Engineer: The target is an EfeO-type cupredoxin-like domain-containing protein: MVKRALAIAGLALSLTMTQALLAASAWAETPTFTLTFKEDGTFEPQRLEVPAGRFKINLINESKVPVEFESLPLRKEKVLGPGLSSFLVFKISKPGEYPFFDDFHQSVKGTLVVKPAQ

The starting binder is a nanobody: QVQLQESGGGLEQPGGSLRLSCATSGVIGIFKRQGWYRQAPGKQRELVATFLSDGSALYADFVEGRFTISRDNAKNTVYLQMNGLRPEDTAVYYCHAKYIDLVLGLPAHYWGQGTQVTVSS

Here is the predicted structure of the unmutated complex.
């Protein structure tokens, strides 16, 4: 009786700790995505899917020329010098498609696709 | 309307120096960036250096520390100090500015007429 009760209590405590650790991990994590500006003057991906809410986009310039992430509806921009990396943090509650472009290669256009959260 | 007037181009020897000036007038907008581009015969126009909206400066890799962008806000003038000139620096140099137009809320780009820089071979 006592040995079985201790084993059951030990298993229940282990499951509770596991659930708490998973929950803490989920709350601490900011969804992070990558946009890469390539040597040929394009960027990848051209359609970047992200969840609504707070998220981070890492910006990587693999080219030898300046590049820019620029979105007029989001009022966001970041210029990167040759070979540099940076990031932008977003807080977007409304799902939808938000255009962006590289102001140094203006014919190259992309879309930030904001999906409903969950 | 923004107007940009360049001066200071000319002929120089390799290793020589020039200082380009770009006076700005008629500003009606939110400043985003201002700097210099160049275009050599048969090539596309390329960025040389620019001030960004946060006051930092960005240089193209080919500058290799030889050029310095600066400004005098009292004169609304941006400068490009060009040292260690090489024959491959021969080009027309254009002043460029980007502002947000307050009426339309959209970016607008402005260009000077260009000033010739020639470095003898």

How does it sit, numbering each chain sequentially rather than by an antibody scheme?

Analyst: All structures and outcomes here are computed rather than measured, so real binding may differ. The binder faces an acidic patch. Its CDR3 residue Lys98 forms salt bridges with target Glu68, Glu70, Glu77 and Asp103. In CDR1, Lys32 pairs with target Glu77, while Arg33 pairs with target Asp103 and rests against Phe104. Binder His109 hydrogen-bonds to the same aspartate. Around them, binder Leu47, Leu52, Asp61 and Pro107 lie against target Pro66, Val79, Pro82 and Leu72, respectively. This is our first reference, the best design so far, on which changes are made.

Engineer: What happens with threonine in place of His109?

Analyst: That CDR3 histidine hydrogen-bonds to Asp103 in a target loop. The predicted effect is negative, and the binder has no reliable placement. Threonine can donate a hydrogen bond too, but may be too short to reach the aspartate.

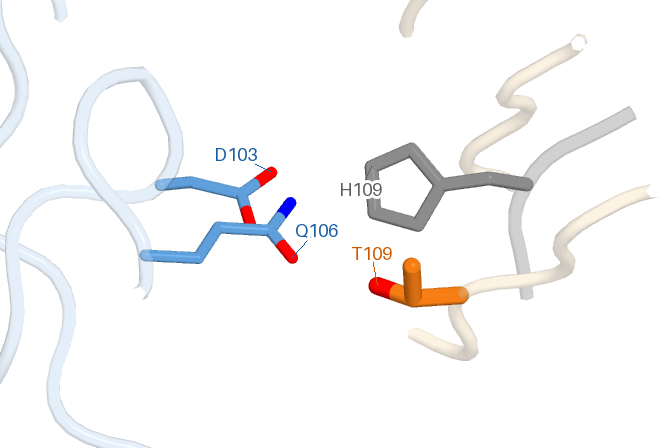
Threonine (orange) in place of binder His109 (gray), with target Asp103 and Gln106 (blue). The close-ups each come from a single predicted structure, whose polar contacts are dashed; the discussion ignores those that don't recur across predictions.

Engineer: How about threonine in place of Tyr59, phenylalanine in place of Leu106 and threonine in place of Pro107?

Analyst: Tyr59 in CDR2 grazes target Pro82. In CDR3, Leu106 brushes target Leu72 and Pro107 rests against it. This design is predicted to bind worse, and its position is uncertain. Losing proline's rigidity might loosen the loop, though any of the three changes could be responsible.

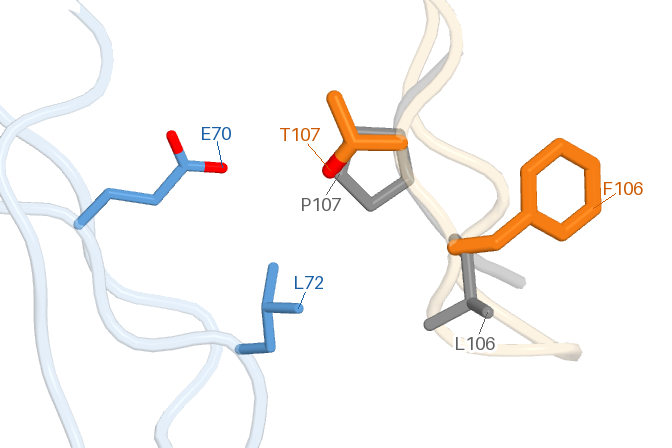
Threonine in place of Pro107 and phenylalanine in place of Leu106, with target Glu70 and Leu72.

Engineer: And isoleucine in place of Leu52, threonine in place of Leu106 and tyrosine in place of His109?

Analyst: Leu52 in CDR2 covers Val79 on a target strand, while the other two meet target Leu72 and Asp103. Predicted binding is about the same, so the reference stays. Isoleucine keeps the valine contact, threonine has no steady partner, and tyrosine both hydrogen-bonds to the aspartate and lies against it. Binder Leu47 and Asp61 gain contacts with target Phe104 and Lys64, respectively. A ring that donates a hydrogen bond seems to suit position 109.

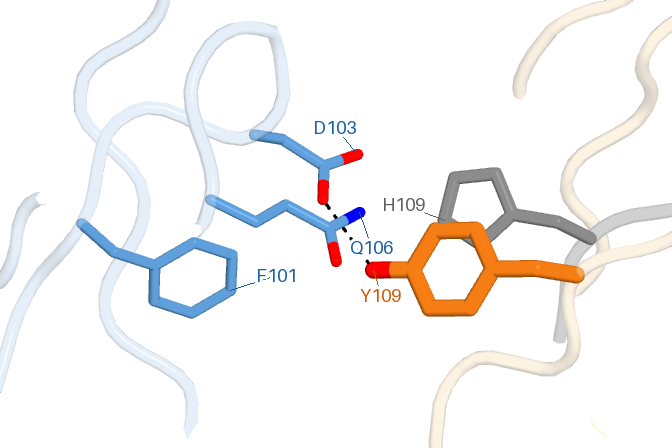
Tyrosine in place of His109, with target Phe101, Asp103 and Gln106.

Engineer: What about tyrosine in place of Arg33 with arginine in place of Lys98?

Analyst: Both original residues form salt bridges to the acidic patch. The prediction is essentially level, although the binder sits differently. Arg98 keeps all four of lysine's partners. Tyr33 hydrogen-bonds to target Glu70 and lies against it, Leu72, Phe101 and Asp103. Retaining the charge at binder position 98 may help make this arrangement workable, but neither change is kept.

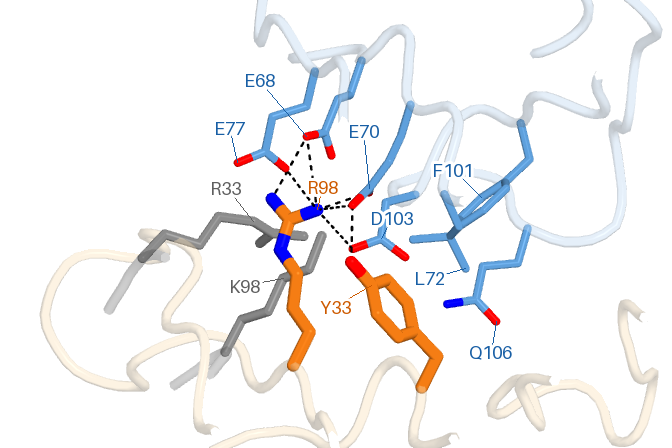
Arginine in place of Lys98 and tyrosine in place of Arg33, with target residues including Glu68, Glu70, Glu77 and Asp103.

Engineer: Suppose we have glycine in place of Leu106 and lysine in place of Pro107.

Analyst: Both old side chains touch target Leu72, the leucine only lightly. The predicted effect is strongly negative, with no dependable pose. Adding glycine while removing proline probably makes CDR3 more flexible, and lysine is a poor match for a hydrophobic partner.

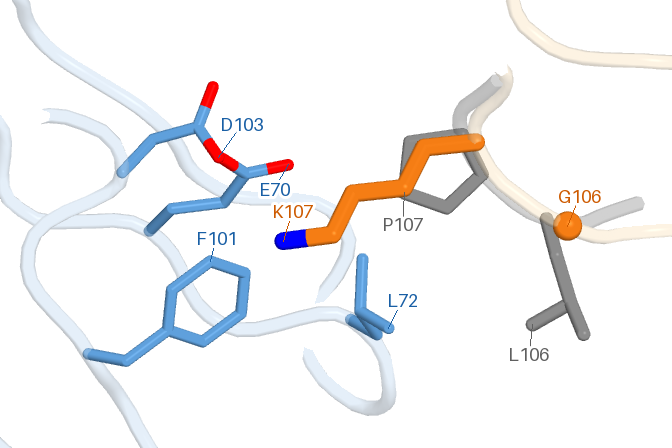
Lysine in place of Pro107 and glycine in place of Leu106, with target Glu70, Leu72, Phe101 and Asp103.

Engineer: What of arginine in place of Lys32, valine in place of Ile100 and leucine in place of Gly105?

Analyst: Lys32 pairs with target Glu77, and the two CDR3 residues have no consistent contact. The design is predicted to bind better and becomes the reference, with all three changes. Arg32 only grazes that glutamate, Val100 has no steady partner, and Leu105 makes a backbone hydrogen bond to target Arg75. That bond might contribute, but this design alone cannot assign the credit.

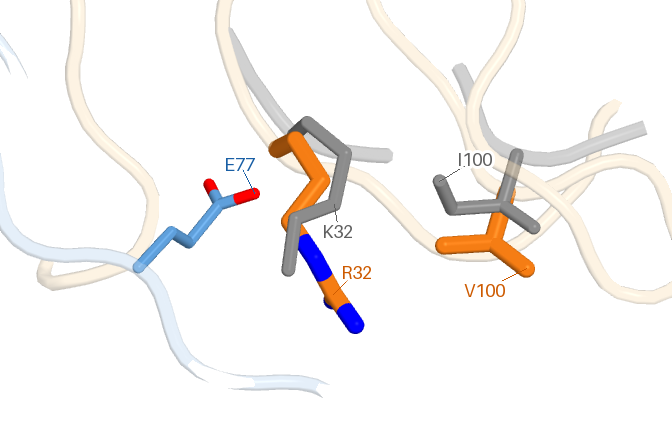
Arginine in place of Lys32 and valine in place of Ile100, with target Glu77.

Engineer: Then what does glycine in place of Leu105 do?

Analyst: It restores the original residue where leucine makes that bond to target Arg75. The predicted effect is neutral, even though the contact disappears. The earlier gain therefore seems to owe more to binder Arg32, Val100 or both, for reasons their contacts don't reveal. The reference keeps Leu105.

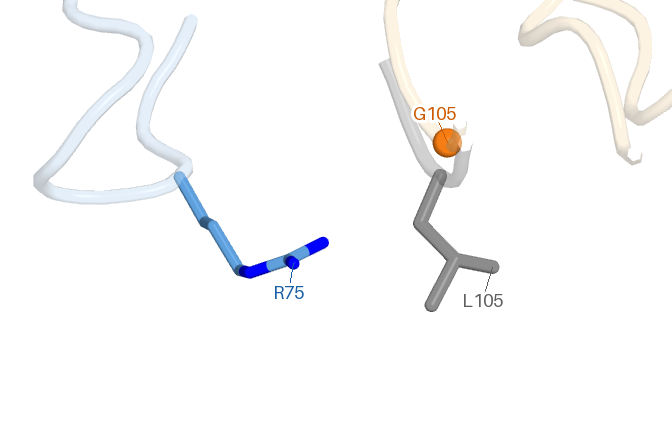
Glycine in place of Leu105, with target Arg75.

Engineer: And alanine in place of Arg33?

Analyst: In this reference, the arginine bridges target Glu68 and Asp103 and leans on Phe104. Predicted binding hardly moves. Alanine makes no lasting contact, and the binder adopts a different pose, which may compensate. Arg33 stays, but a well-connected residue is not necessarily indispensable.

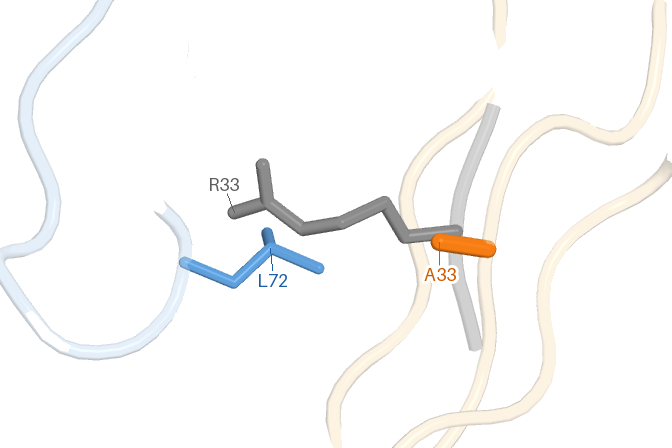
Alanine in place of Arg33, with target Leu72.

Engineer: How do glutamine in place of Arg32, serine in place of Arg33 and phenylalanine in place of Leu58 fare?

Analyst: Arg32 skims target Glu77, Arg33 has the contacts just described, and Leu58 in CDR2 sits against target Pro66. This design is predicted to bind far worse and cannot be placed with confidence. Since alanine is tolerated at position 33, losing that arginine alone is an unlikely explanation. Removing both CDR1 charges, or crowding the target's proline with a ring, could matter more.

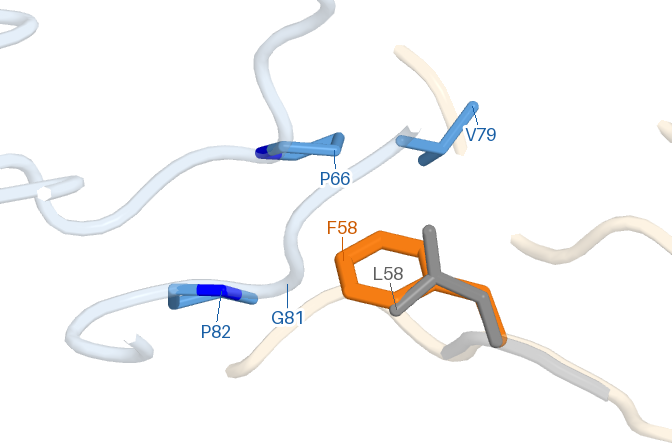
Phenylalanine in place of Leu58, with target Pro66, Val79, Gly81 and Pro82.

Engineer: What about glutamate in place of Arg32, valine in place of Leu58 and threonine in place of Leu105?

Analyst: The old residues meet target Glu77, Pro66 and Arg75, respectively. The predicted effect is sharply negative, and no clear pose emerges. Glutamate may be repelled by the acidic patch, and valine may fall short of the proline. As before, positions 32 and 58 change together, so their effects cannot be separated.

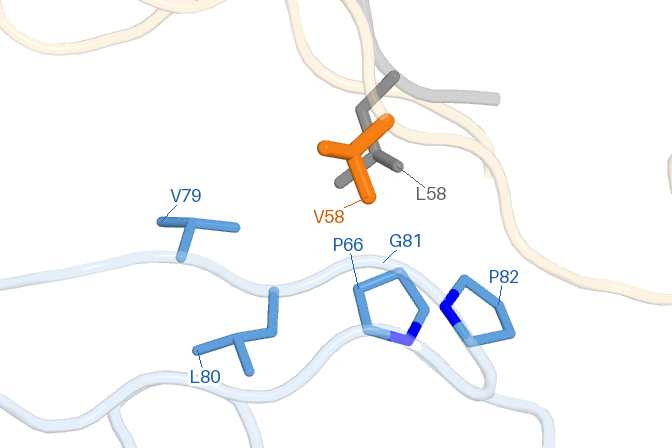
Valine in place of Leu58, with target Pro66, Val79, Leu80, Gly81 and Pro82.

Engineer: What does threonine in place of Lys98 do by itself?

Analyst: The lysine pairs with target Glu68, Glu70, Glu77 and Asp103. Without it, the design is predicted to bind worse. Threonine only brushes the aspartate. Binder Arg32 gains a salt bridge to target Glu70, binder Ser53 a hydrogen bond to target Glu77, and binder Pro107 a contact with target Phe101. These apparently cannot replace a long, positive side chain among the clustered carboxylates.

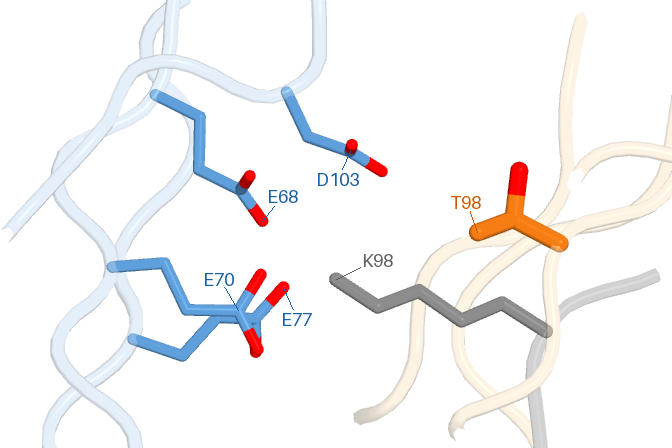
Threonine in place of Lys98, with target Glu68, Glu70, Glu77 and Asp103.

Engineer: And serine in place of Leu52, phenylalanine in place of Lys98 and phenylalanine in place of Leu105?

Analyst: Those residues engage the target's Val79, acidic patch and Arg75, in that order. The predicted effect is large and negative, leaving the pose unresolved. An uncharged ring among the acids is a plausible cause, perhaps compounded by losing hydrophobic cover over the valine.

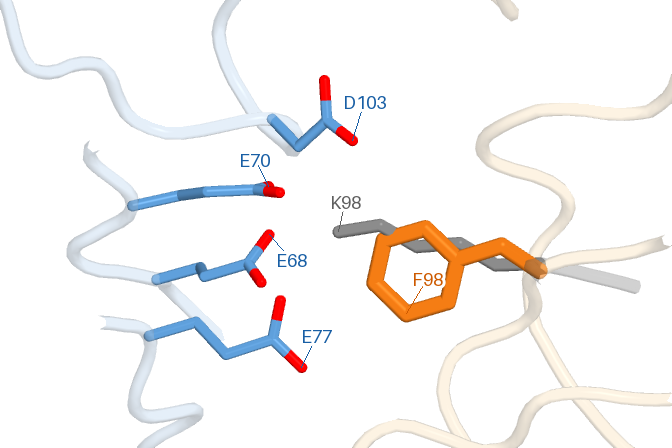
Phenylalanine in place of Lys98, with target Glu68, Glu70, Glu77 and Asp103.

Engineer: What about leucine in place of Ala108?

Analyst: This CDR3 alanine has no steady contact with the target. The predicted effect is positive, making this the new reference. Leucine has no steady contact either, but its neighbours adjust. Binder Lys98, Val100 and Leu102 now press against target Asp103, Leu72 and Arg75, respectively, while binder Pro107 leaves target Leu72. The benefit is probably indirect, through the shape of the loop.

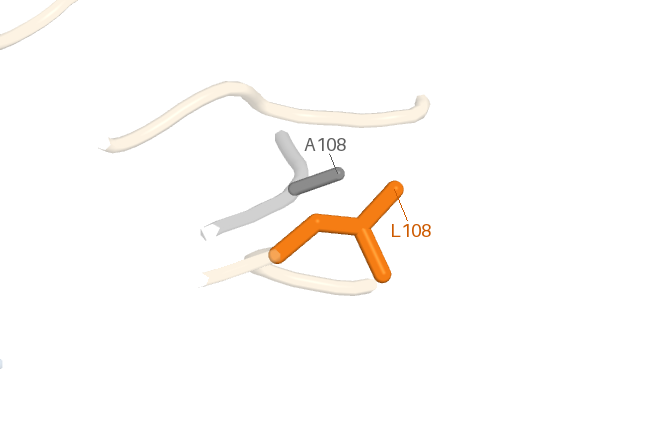
Leucine in place of Ala108, with no target residue near enough to draw.

Engineer: How about phenylalanine in place of Leu105 and arginine in place of His109?

Analyst: Leu105 now rests on target Leu72 and Pro73, and binder His109 hydrogen-bonds to target Asp103 and Gln106. The design is predicted to bind far worse. The pose shifts, with phenylalanine against target Arg75 and the new arginine forming a salt bridge to target Asp103. Binder Val100, Leu102 and Pro107 lose their contacts with target Leu72, Arg75 and Phe101. The salt bridge seems not to repay the lost packing, though either change could drive the shift.

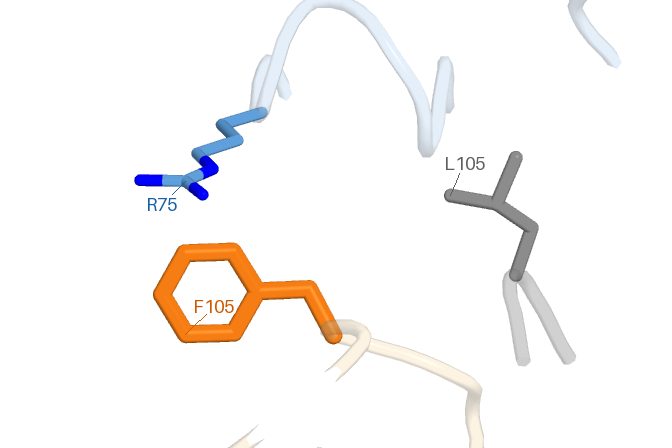
Phenylalanine in place of Leu105, with target Arg75.

Engineer: What happens with tyrosine in place of Leu102 and arginine in place of Val103?

Analyst: Both are in CDR3, where the leucine lies against target Arg75 and the valine has no regular partner. This design is predicted to bind better, and both changes enter the reference. Tyr102 spans target Leu72 and Arg75, while binder Arg103 makes no stable contact. The broad ring may cover more surface, and the added charge may complement the target's acids from a distance, but neither effect is isolated.

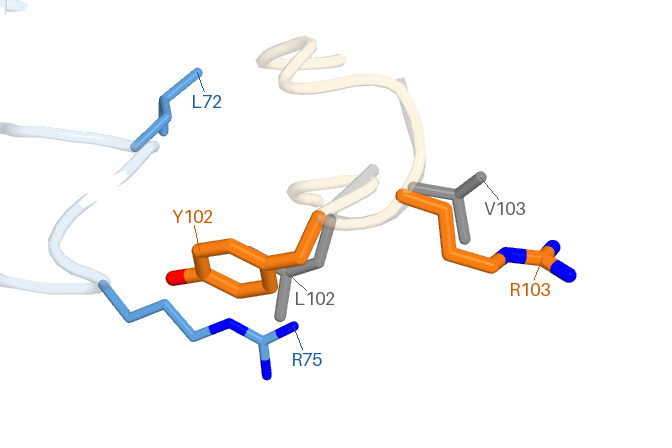
Tyrosine in place of Leu102 and arginine in place of Val103, with target Leu72 and Arg75.

Engineer: And glutamate in place of Leu52, tyrosine in place of Val100 and phenylalanine in place of Leu106?

Analyst: Leu52 covers target Val79. Binder Val100 sits on target Leu72, which binder Leu106 grazes. Here the predicted effect is negative. The glutamate only skims target Val79 and Phe104, the tyrosine hydrogen-bonds to target Glu70 and Glu77, and the new phenylalanine finds no steady partner. Binder Arg32 gains a salt bridge to target Glu68, and binder Leu47 and Thr50 reach target Phe104. However, binder Tyr102 and Leu105 both leave target Leu72, and Tyr102 also loses target Arg75. That packing may be worth more than the new contacts.

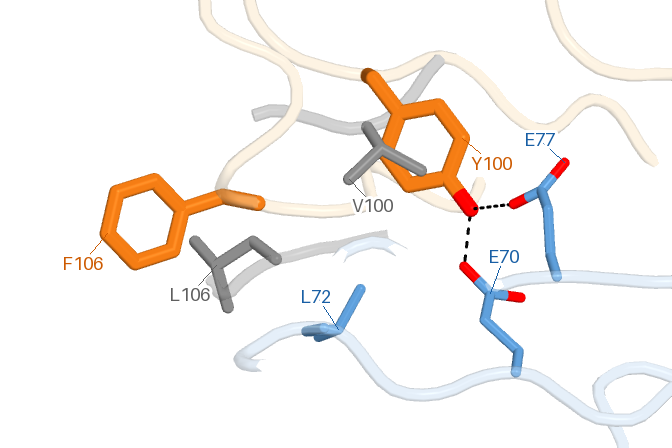
Tyrosine in place of Val100 and phenylalanine in place of Leu106, with target Glu70, Leu72 and Glu77.

Engineer: What about threonine in place of Ser53 and proline in place of Leu105?

Analyst: Ser53 in CDR2 lightly touches target Glu77, and the leucine lies over target Leu72 and Pro73. Predicted binding is roughly unchanged, so the reference stands. Threonine has no lasting contact, and the new proline just brushes target Leu72. Binder Leu106 gains a contact with target Phe101, possibly offsetting the loss.

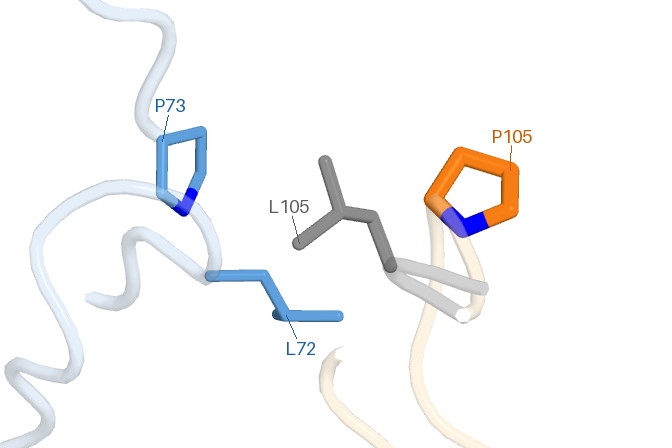
Proline in place of Leu105, with target Leu72 and Pro73.

Engineer: Which design comes out best overall?

Analyst: The one carrying Arg32, Val100, Tyr102, Arg103, Leu105 and Leu108. It is predicted to bind far better than the start, with a confidently modelled interface: QVQLQESGGGLEQPGGSLRLSCATSGVIGIFRRQGWYRQAPGKQRELVATFLSDGSALYADFVEGRFTISRDNAKNTVYLQMNGLRPEDTAVYYCHAKYVDYRLLLPLHYWGQGTQVTVSS

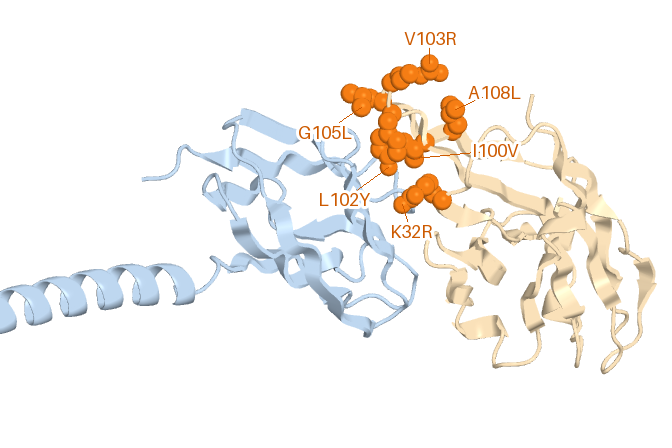
The final complex, with the target pale blue, the binder pale orange and side chains that differ from the start as orange spheres.

Engineer: So what does this target want from a binder?

Analyst: The predictions favor positive charge at the acidic patch, with hydrophobic packing around it. Binder position 98 calls for a long, positive side chain: lysine ends up bridging target Glu68, Glu70 and Asp103, and arginine appears workable. Binder Arg32 pairs with target Glu77, while binder Arg33 adds salt bridges but is replaceable.

In CDR3, they favor Val100, Tyr102 and the more tolerant Leu105 around target Leu72, with binder Pro107 against target Phe101 and leucine at binder position 108 apparently shaping the loop. Position 109 suits a hydrogen-bonding ring, with histidine reaching target Asp103 and Gln106. Position 52 suits leucine or isoleucine over target Val79. Framework Leu47 and Asp61 rest on target Pro66 and Pro82, though alternatives there are untested.

The predictions argue most directly against threonine at binder positions 98 and 109. With less certainty, because the changes come in groups, they disfavor removing the positive charge at 32, replacing Leu58 or Pro107, making 52 polar, and gaining polar contacts at the cost of packing around target Leu72 and Arg75.